Scientist: The target is a Eubacteriales protein containing a HicB-like antitoxin domain: MHKYEFPVLIERDEDGVYIGTVPSLRGCHSQTKTVPTLLKRIKEAILLCLEVEKEVPHLKFVGLQEVEVTAK

The starting antibody Fv, numbered sequentially along each chain, is: VH: QVQLVQSGAEVKKPGSSVKVSCKASGYTLRYYEMHWVRQAPGQGLEWIGYIFPKAGALEYNQKFKDKATITADESTNTAYMELSSLRSEDTAVYYCARIRVFKTYWGQGTLVTVSS VL: DIQMTQSPSTLSASVGDRVTITCSASSSVSDLHWYQQKPGKAPKLLIYTIDELASGVPARFSGSGSGTEFTLTISSLQPDDFATYYCHQYNSRGGTFGQGTKVEVK

Structure prediction before any mutation:
Amino acid sequence: MHKYEFPVLIERDEDGVYIGTVPSLRGCHSQTKTVPTLLKRIKEAILLCLEVEKEVPHLKFVGLQEVEVTAK
Amino acid sequence: QVQLVQSGAEVKKPGSSVKVSCKASGYTLRYYEMHWVRQAPGQGLEWIGYIFPKAGALEYNQKFKDKATITADESTNTAYMELSSLRSEDTAVYYCARIRVFKTYWGQGTLVTVSS
Amino acid sequence: DIQMTQSPSTLSASVGDRVTITCSASSSVSDLHWYQQKPGKAPKLLIYTIDELASGVPARFSGSGSGTEFTLTISSLQPDDFATYYCHQYNSRGGTFGQGTKVEVK
């Protein structure tokens, strides 16, 4: 029995749908109407991805940073 | 406004292949799941697979794993599904669909007819 | 792959009837959607996430269920409701449709 922590990127689209992606697990994502539901569903998605994934990335999560830029 | 426009009907011989296109407009396909679904004449819906470029997801129904190849061209905002080794049982209307929690959009369907 | 089995395959009903369609999954699913399809048209989302009505769907439609058993109910069938209904589940690894239930005029 092993405990894992995976960073989850949560974004909201123009329709108001929340999209969660797990950068360290290829293809792992969920889409829901609310963030609490997203966190529940992303756990299920993670468990499904771990059933087929034999290797978990060795990179340690440090953070996610928004960087502002201006372009024409 | 979201719109999915598929390529036109195809008539193919057994053993050949076909590539159906699905041009998305009104949104950027990278950020949404694009599903492919078929319906043989008089039959129910069969899920073929989906692609979600943002997450790097590409998944197939086991029935279609060796039959269908789903791709996306982000530069043209177009999804594709190629069917190989066509058989008469592959005659169906093929749909692309953006399937999202409470919002779905479907292409108009592409009839693929496989006959000698 | 999770298999979805709908019951009944065909249902004959009259306007005003209460109609119940069931969907059974081969293993537990946490989310399930219902689609309506009329001949010559693409499917239309009816209910999402087990029991939420899609935009513009009349209140006579409802969904319920959990685990492996799910139900679509039409409380008082209207002429516009004669169609084929599909349940659909999917997750990040795949999805499936039920085989469909045709609701036709008695």

Colleague: Every structure and every effect on binding here is a computer prediction, not a measurement.

Scientist: Heavy-chain Phe52, in CDR-H2, rests against target Ile19 and His29. Is the binder improved by F52H?

Colleague: It appears not; predicted binding worsens sharply, so Phe52 stays. No reliable pose emerges, but histidine may be too small and polar to cover this patch of the target's strands.

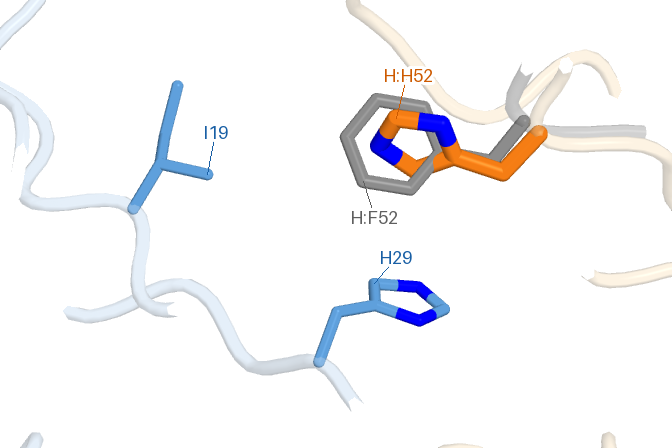
Heavy-chain F52H, with the old side chain gray, the new one orange, and target Ile19 and His29 blue. These views use one predicted model apiece and draw its polar contacts as dashes; the text follows the consensus of the predictions, so the two can differ.

Scientist: Light-chain Ser30, in CDR-L1, hydrogen-bonds to target Arg41 and Glu44. Would S30R there, together with heavy-chain F52S, make binding worse or better?

Colleague: Worse, in the prediction, and neither is kept. The pose is uncertain. Serine probably forfeits the ring's packing, and arginine might repel target Arg41, but their effects can't be separated.

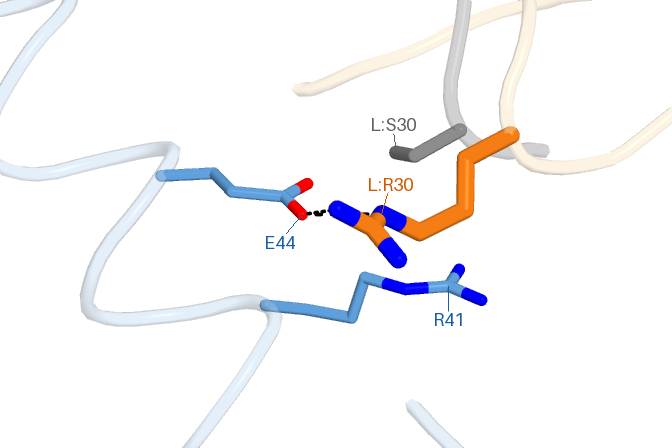
Light-chain S30R beside target Arg41 and Glu44.

Scientist: Heavy-chain Ala57, in CDR-H2, lies against target Gly27. Assess whether A57F damages binding.

Colleague: It does; modelled binding suffers badly, so Ala57 remains. The antibody can't be placed with confidence. Perhaps there is no room for a ring so close to the target's loop.

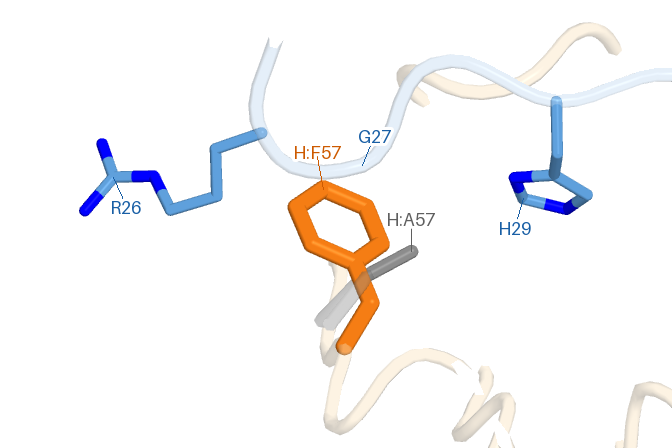
Heavy-chain A57F near target Arg26, Gly27 and His29.

Scientist: Heavy-chain Lys54 forms a salt bridge with target Glu11. Its neighbour Ala55 touches target Gly27 and His29, with a backbone hydrogen bond to the glycine. Do K54H and A55W improve the binder?

Colleague: It appears not; computed binding worsens, and both are dropped. Trp55 keeps the backbone bond and packs against target Thr21 and His29, but His54 finds no steady partner. Heavy-chain Arg98 and Lys103 also lose their salt bridges to target Asp15. The lost charge pairs may outweigh new contacts elsewhere with target His29, Gln31 and Arg41.

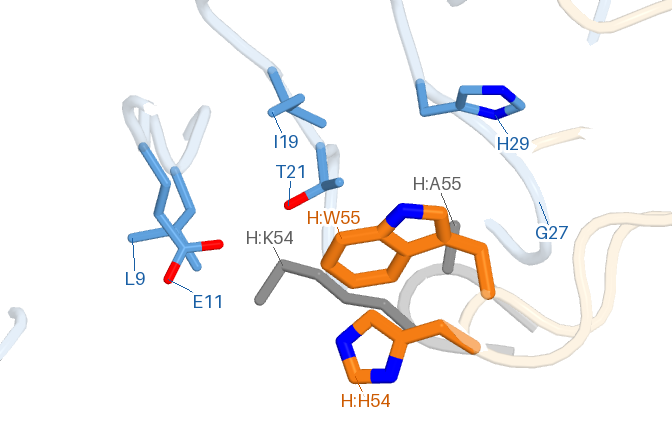
Heavy-chain K54H and A55W with target Glu11, Thr21, Gly27 and His29.

Scientist: Heavy-chain Val101, in CDR-H3, sits against target Val17, Gln31 and Thr32. Would V101I, plus heavy-chain A57L beside target Gly27, make binding worse or better?

Colleague: Much worse, by prediction, so the starting design stands. There is no dependable pose to inspect. Both changes add bulk, so crowding at either site is plausible.

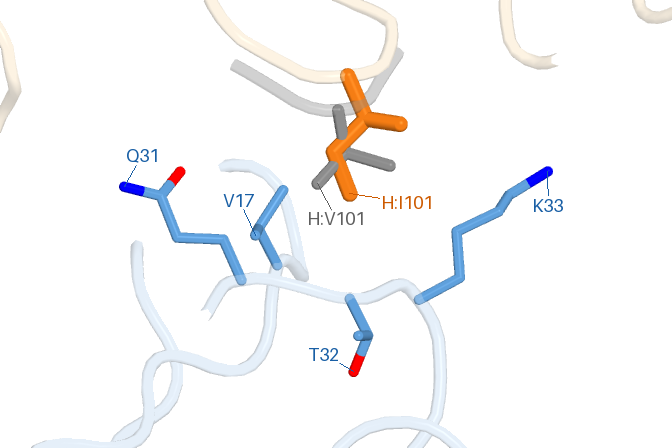
Heavy-chain V101I with target Val17, Gln31, Thr32 and Lys33.

Scientist: Heavy-chain Arg100, also in CDR-H3, makes a salt bridge with target Asp13, hydrogen-bonds to Gln31 and lies along Val17, Ile19 and Gln31. Assess whether R100N damages binding.

Colleague: It doesn't; predicted binding is about the same, though without a gain Arg100 stays. Asn100 hydrogen-bonds to target Asp13 and still touches Val17, suggesting that a neutral polar group can stand in for the charge.

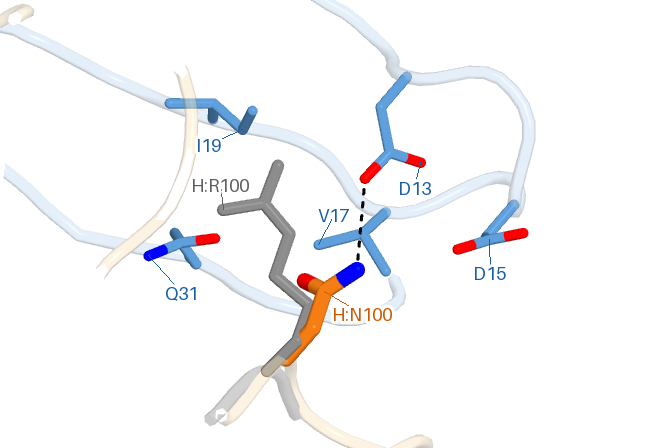
Heavy-chain R100N among target Asp13, Val17, Ile19 and Gln31.

Scientist: Back at heavy-chain Phe52, over target Ile19 and His29, is the binder improved by F52L?

Colleague: It appears not; modelled binding worsens, and the change is discarded. The pose is unresolved, but since leucine is also hydrophobic, the flat aromatic shape probably matters.

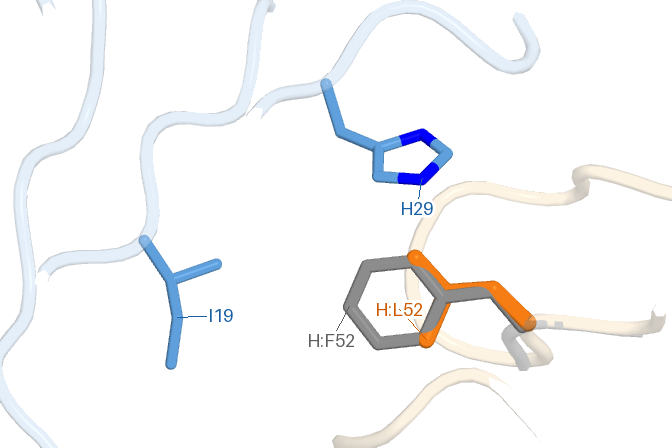
Heavy-chain F52L beside target Ile19 and His29.

Scientist: This step pairs heavy-chain K54N, at the salt bridge to target Glu11, with heavy-chain V101T, against target Val17, Gln31 and Thr32. Would binding be worse or better?

Colleague: It is expected to be worse, so neither carries forward. Asn54 only grazes target Glu11 and Thr21, Thr101 only grazes target Gln31, and heavy-chain Arg100 leaves target Ile19. Losing either the charge pair or the nonpolar packing could explain it.

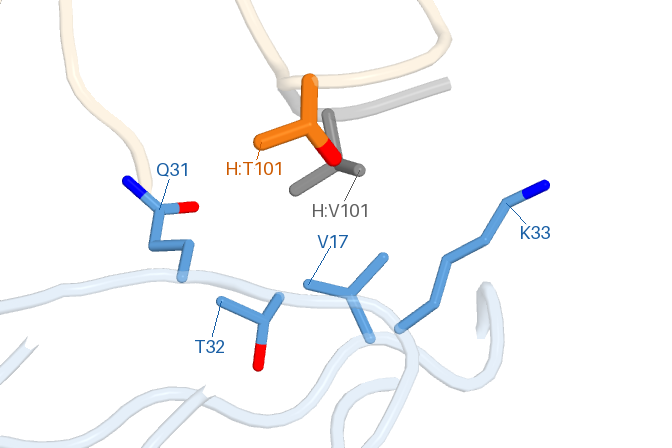
Heavy-chain V101T with target Val17, Gln31, Thr32 and Lys33.

Scientist: Light-chain Ser92, in CDR-L3, just brushes target Gly27, His29 and Ala45. Assess whether S92Y damages binding.

Colleague: It doesn't; computed binding holds steady, and Ser92 is retained. Tyr92 packs against all of those target residues plus Cys28, Leu48 and Cys49, and hydrogen-bonds to the Cys49 backbone. The contacts don't explain why this brings no gain.

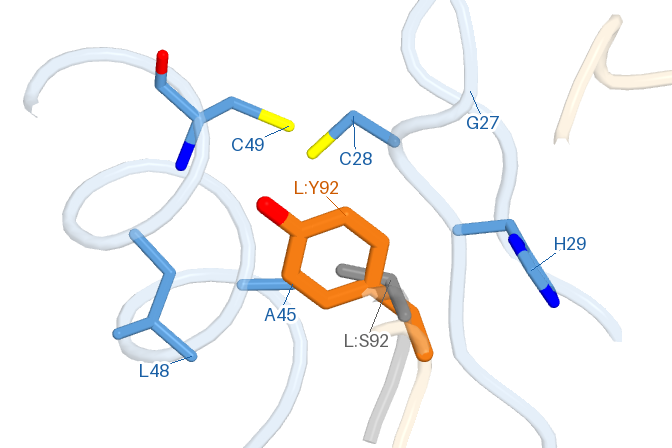
Light-chain S92Y among target Gly27, Cys28, His29, Ala45, Leu48 and Cys49.

Scientist: Heavy-chain Glu33, in CDR-H1, hydrogen-bonds to target His29 and Gln31 and leans on that histidine. Is the binder improved by E33D?

Colleague: It appears so; predicted binding improves, making this the best design so far. Asp33 keeps the bond to target Gln31, while heavy-chain Phe102 gains packing with target Asp15, and light-chain Ser30 with target Arg41. The shorter acid may let the surrounding loops settle closer.

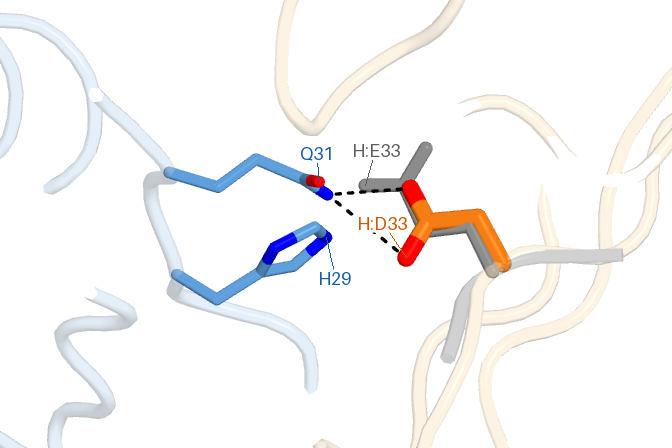
Heavy-chain E33D beside target His29 and Gln31.

Scientist: With Asp33 in place, heavy-chain Phe52 still covers target Ile19 and His29, and light-chain Tyr90, in CDR-L3, skims target His29 and Gln31. Would F52Y with Y90H make binding worse or better?

Colleague: Neither, as modelled, so the pair isn't adopted. Tyr52 still lies against target His29, while His90 makes no lasting contact. Tyrosine keeps the six-membered aromatic ring, which may be what heavy-chain position 52 needs.

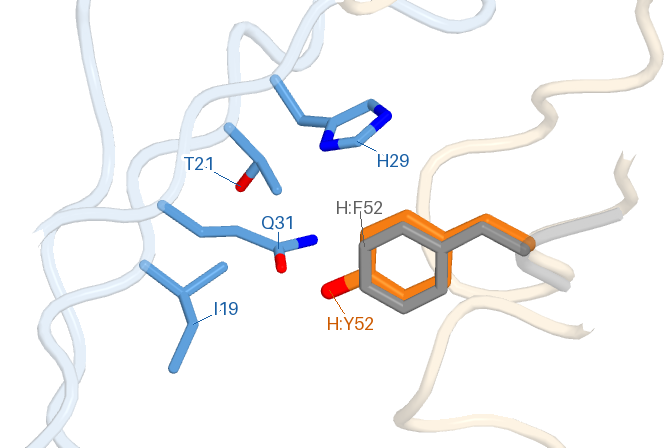
Heavy-chain F52Y with target Ile19, Thr21, His29 and Gln31.

Scientist: Heavy-chain Asp33 hydrogen-bonds to target Gln31, and heavy-chain Tyr50, in CDR-H2, both packs against and hydrogen-bonds to target His29. Assess whether D33G with Y50Q damages binding.

Colleague: It does; predicted binding suffers, and both are set aside. Gly33 has no stable contact, and Gln50 hardly reaches target His29. Despite some new packing elsewhere, light-chain Glu52 loses a salt bridge to target Lys33. A looser hold on the target's His29 and Gln31 is the likely cause.

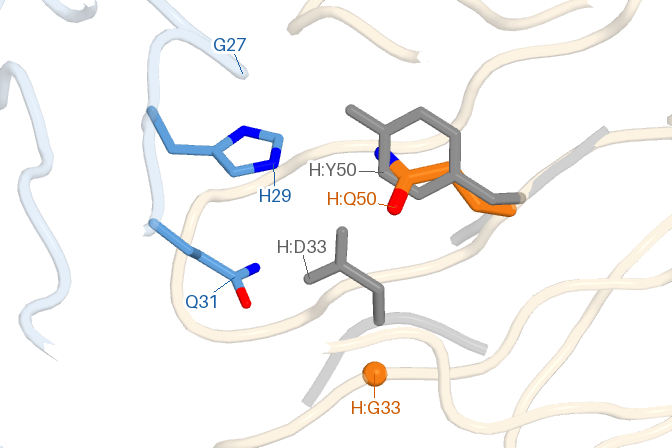
Heavy-chain D33G and Y50Q near target Gly27, His29 and Gln31.

Scientist: Light-chain Tyr48, in the framework, hydrogen-bonds to target Lys33. Is the binder improved by Y48I together with heavy-chain Y50S, opposite target His29?

Colleague: It appears not; computed binding falls steeply, so both tyrosines stay. No trustworthy pose results. Each change removes a ring that holds a hydroxyl out to the target, and either loss could be responsible.

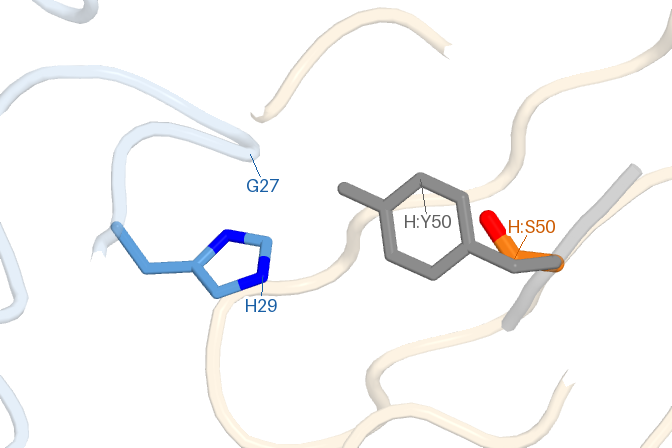
Heavy-chain Y50S near target Gly27 and His29.

Scientist: Light-chain Asp31, in CDR-L1, lies against target Arg41 in a salt bridge, and light-chain Arg93, in CDR-L3, touches target Leu48. Would D31E with R93K make binding worse or better?

Colleague: Better, by prediction, and both join the best design so far. Glu31 keeps the salt bridge, and Lys93 reaches target Cys49 as well as Leu48. Heavy-chain Phe102 and light-chain Tyr48 gain packing with target Lys33, though light-chain Ser30 loses its backbone bond to target Arg41. The same charges with different reach may fit the target's helix better, but neither change can be credited alone.

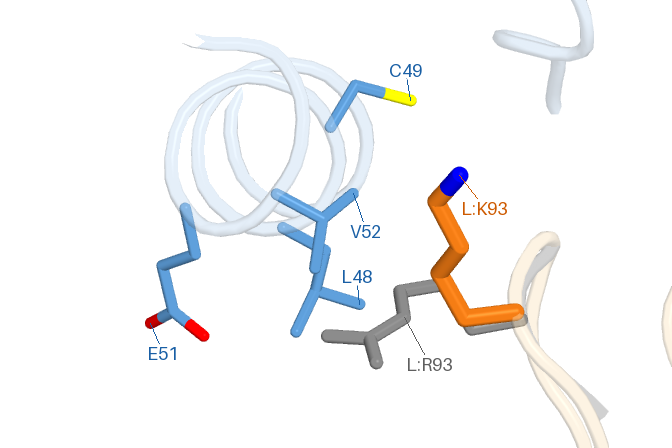
Light-chain R93K with target Leu48, Cys49, Glu51 and Val52.

Scientist: Light-chain Ser30 now rests on target Arg41 and hydrogen-bonds to Glu44. Assess whether S30F damages binding when combined with heavy-chain F52N, over target Ile19 and His29.

Colleague: It does; modelled binding suffers greatly, and the pair is rejected. Phe30 touches target Arg41 and Glu44 without the hydrogen bond, and Asn52 scarcely meets target His29. Losing the heavy-chain ring is a likely cause, though placing a hydrophobic group between charges may contribute.

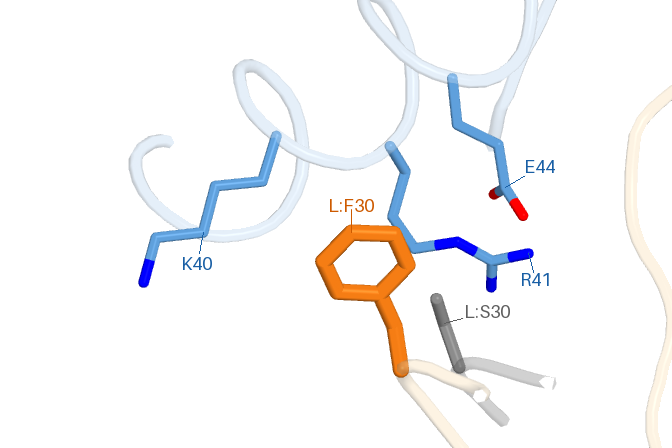
Light-chain S30F beside target Lys40, Arg41 and Glu44.

Scientist: Light-chain Ser92 has only glancing contact with target Gly27, His29, Ala45 and Cys49, while its neighbour Lys93 lies on target Leu48 and Cys49. Is the binder improved by S92V with K93R?

Colleague: It appears so; predicted binding improves, and both are kept. Val92 nestles against target Cys28, Ala45, Leu48 and Cys49. The restored Arg93 touches target Leu48, hydrogen-bonds to its backbone and forms a salt bridge with target Glu51. Valine plausibly suits this hydrophobic patch while arginine secures its edge, though their shares are unknown.

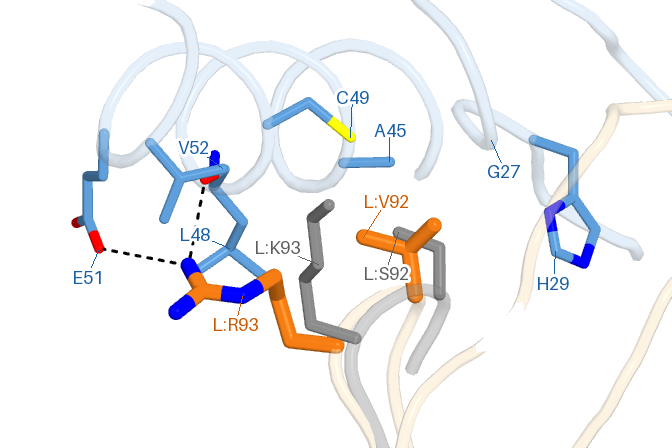
Light-chain S92V and K93R with target Ala45, Leu48, Cys49 and Glu51.

Scientist: Which design is best overall?

Colleague: The one carrying heavy-chain E33D and light-chain D31E and S92V. Its interface is confidently modelled, and it is predicted to bind far better than the start: VH: QVQLVQSGAEVKKPGSSVKVSCKASGYTLRYYDMHWVRQAPGQGLEWIGYIFPKAGALEYNQKFKDKATITADESTNTAYMELSSLRSEDTAVYYCARIRVFKTYWGQGTLVTVSS VL: DIQMTQSPSTLSASVGDRVTITCSASSSVSELHWYQQKPGKAPKLLIYTIDELASGVPARFSGSGSGTEFTLTISSLQPDDFATYYCHQYNVRGGTFGQGTKVEVK

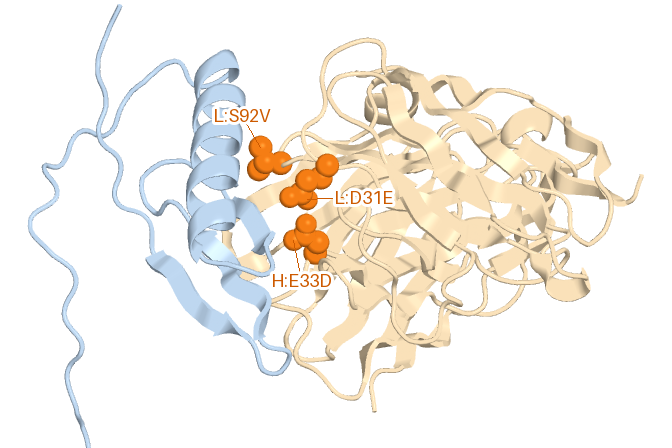
The final complex, with the target pale blue, the binder pale orange and side chains that differ from the start as orange spheres.

Scientist: So what does this target want from a binder?

Colleague: Around target His29, the predictions favor six-membered aromatic rings at heavy-chain positions 50 and 52 and a short acid at 33. They favor a small residue at heavy-chain 57, against target Gly27, and valine at heavy-chain 101, against target Val17. Heavy-chain Lys54, Arg100 and Lys103 pair with target Glu11, Asp13 and Asp15, although asparagine is tolerated at 100.

Along the target's helix, they favor light-chain Ser30 facing target Glu44, an acid at light-chain 31 facing target Arg41, and compact, hydrophobic light-chain Val92 beside Arg93, which reaches target Glu51.

They argue against removing those heavy-chain rings or enlarging heavy-chain Ala57. Less certainly, since the changes come in pairs, they disfavor replacing heavy-chain Lys54 or Val101, or light-chain Ser30 or Tyr48.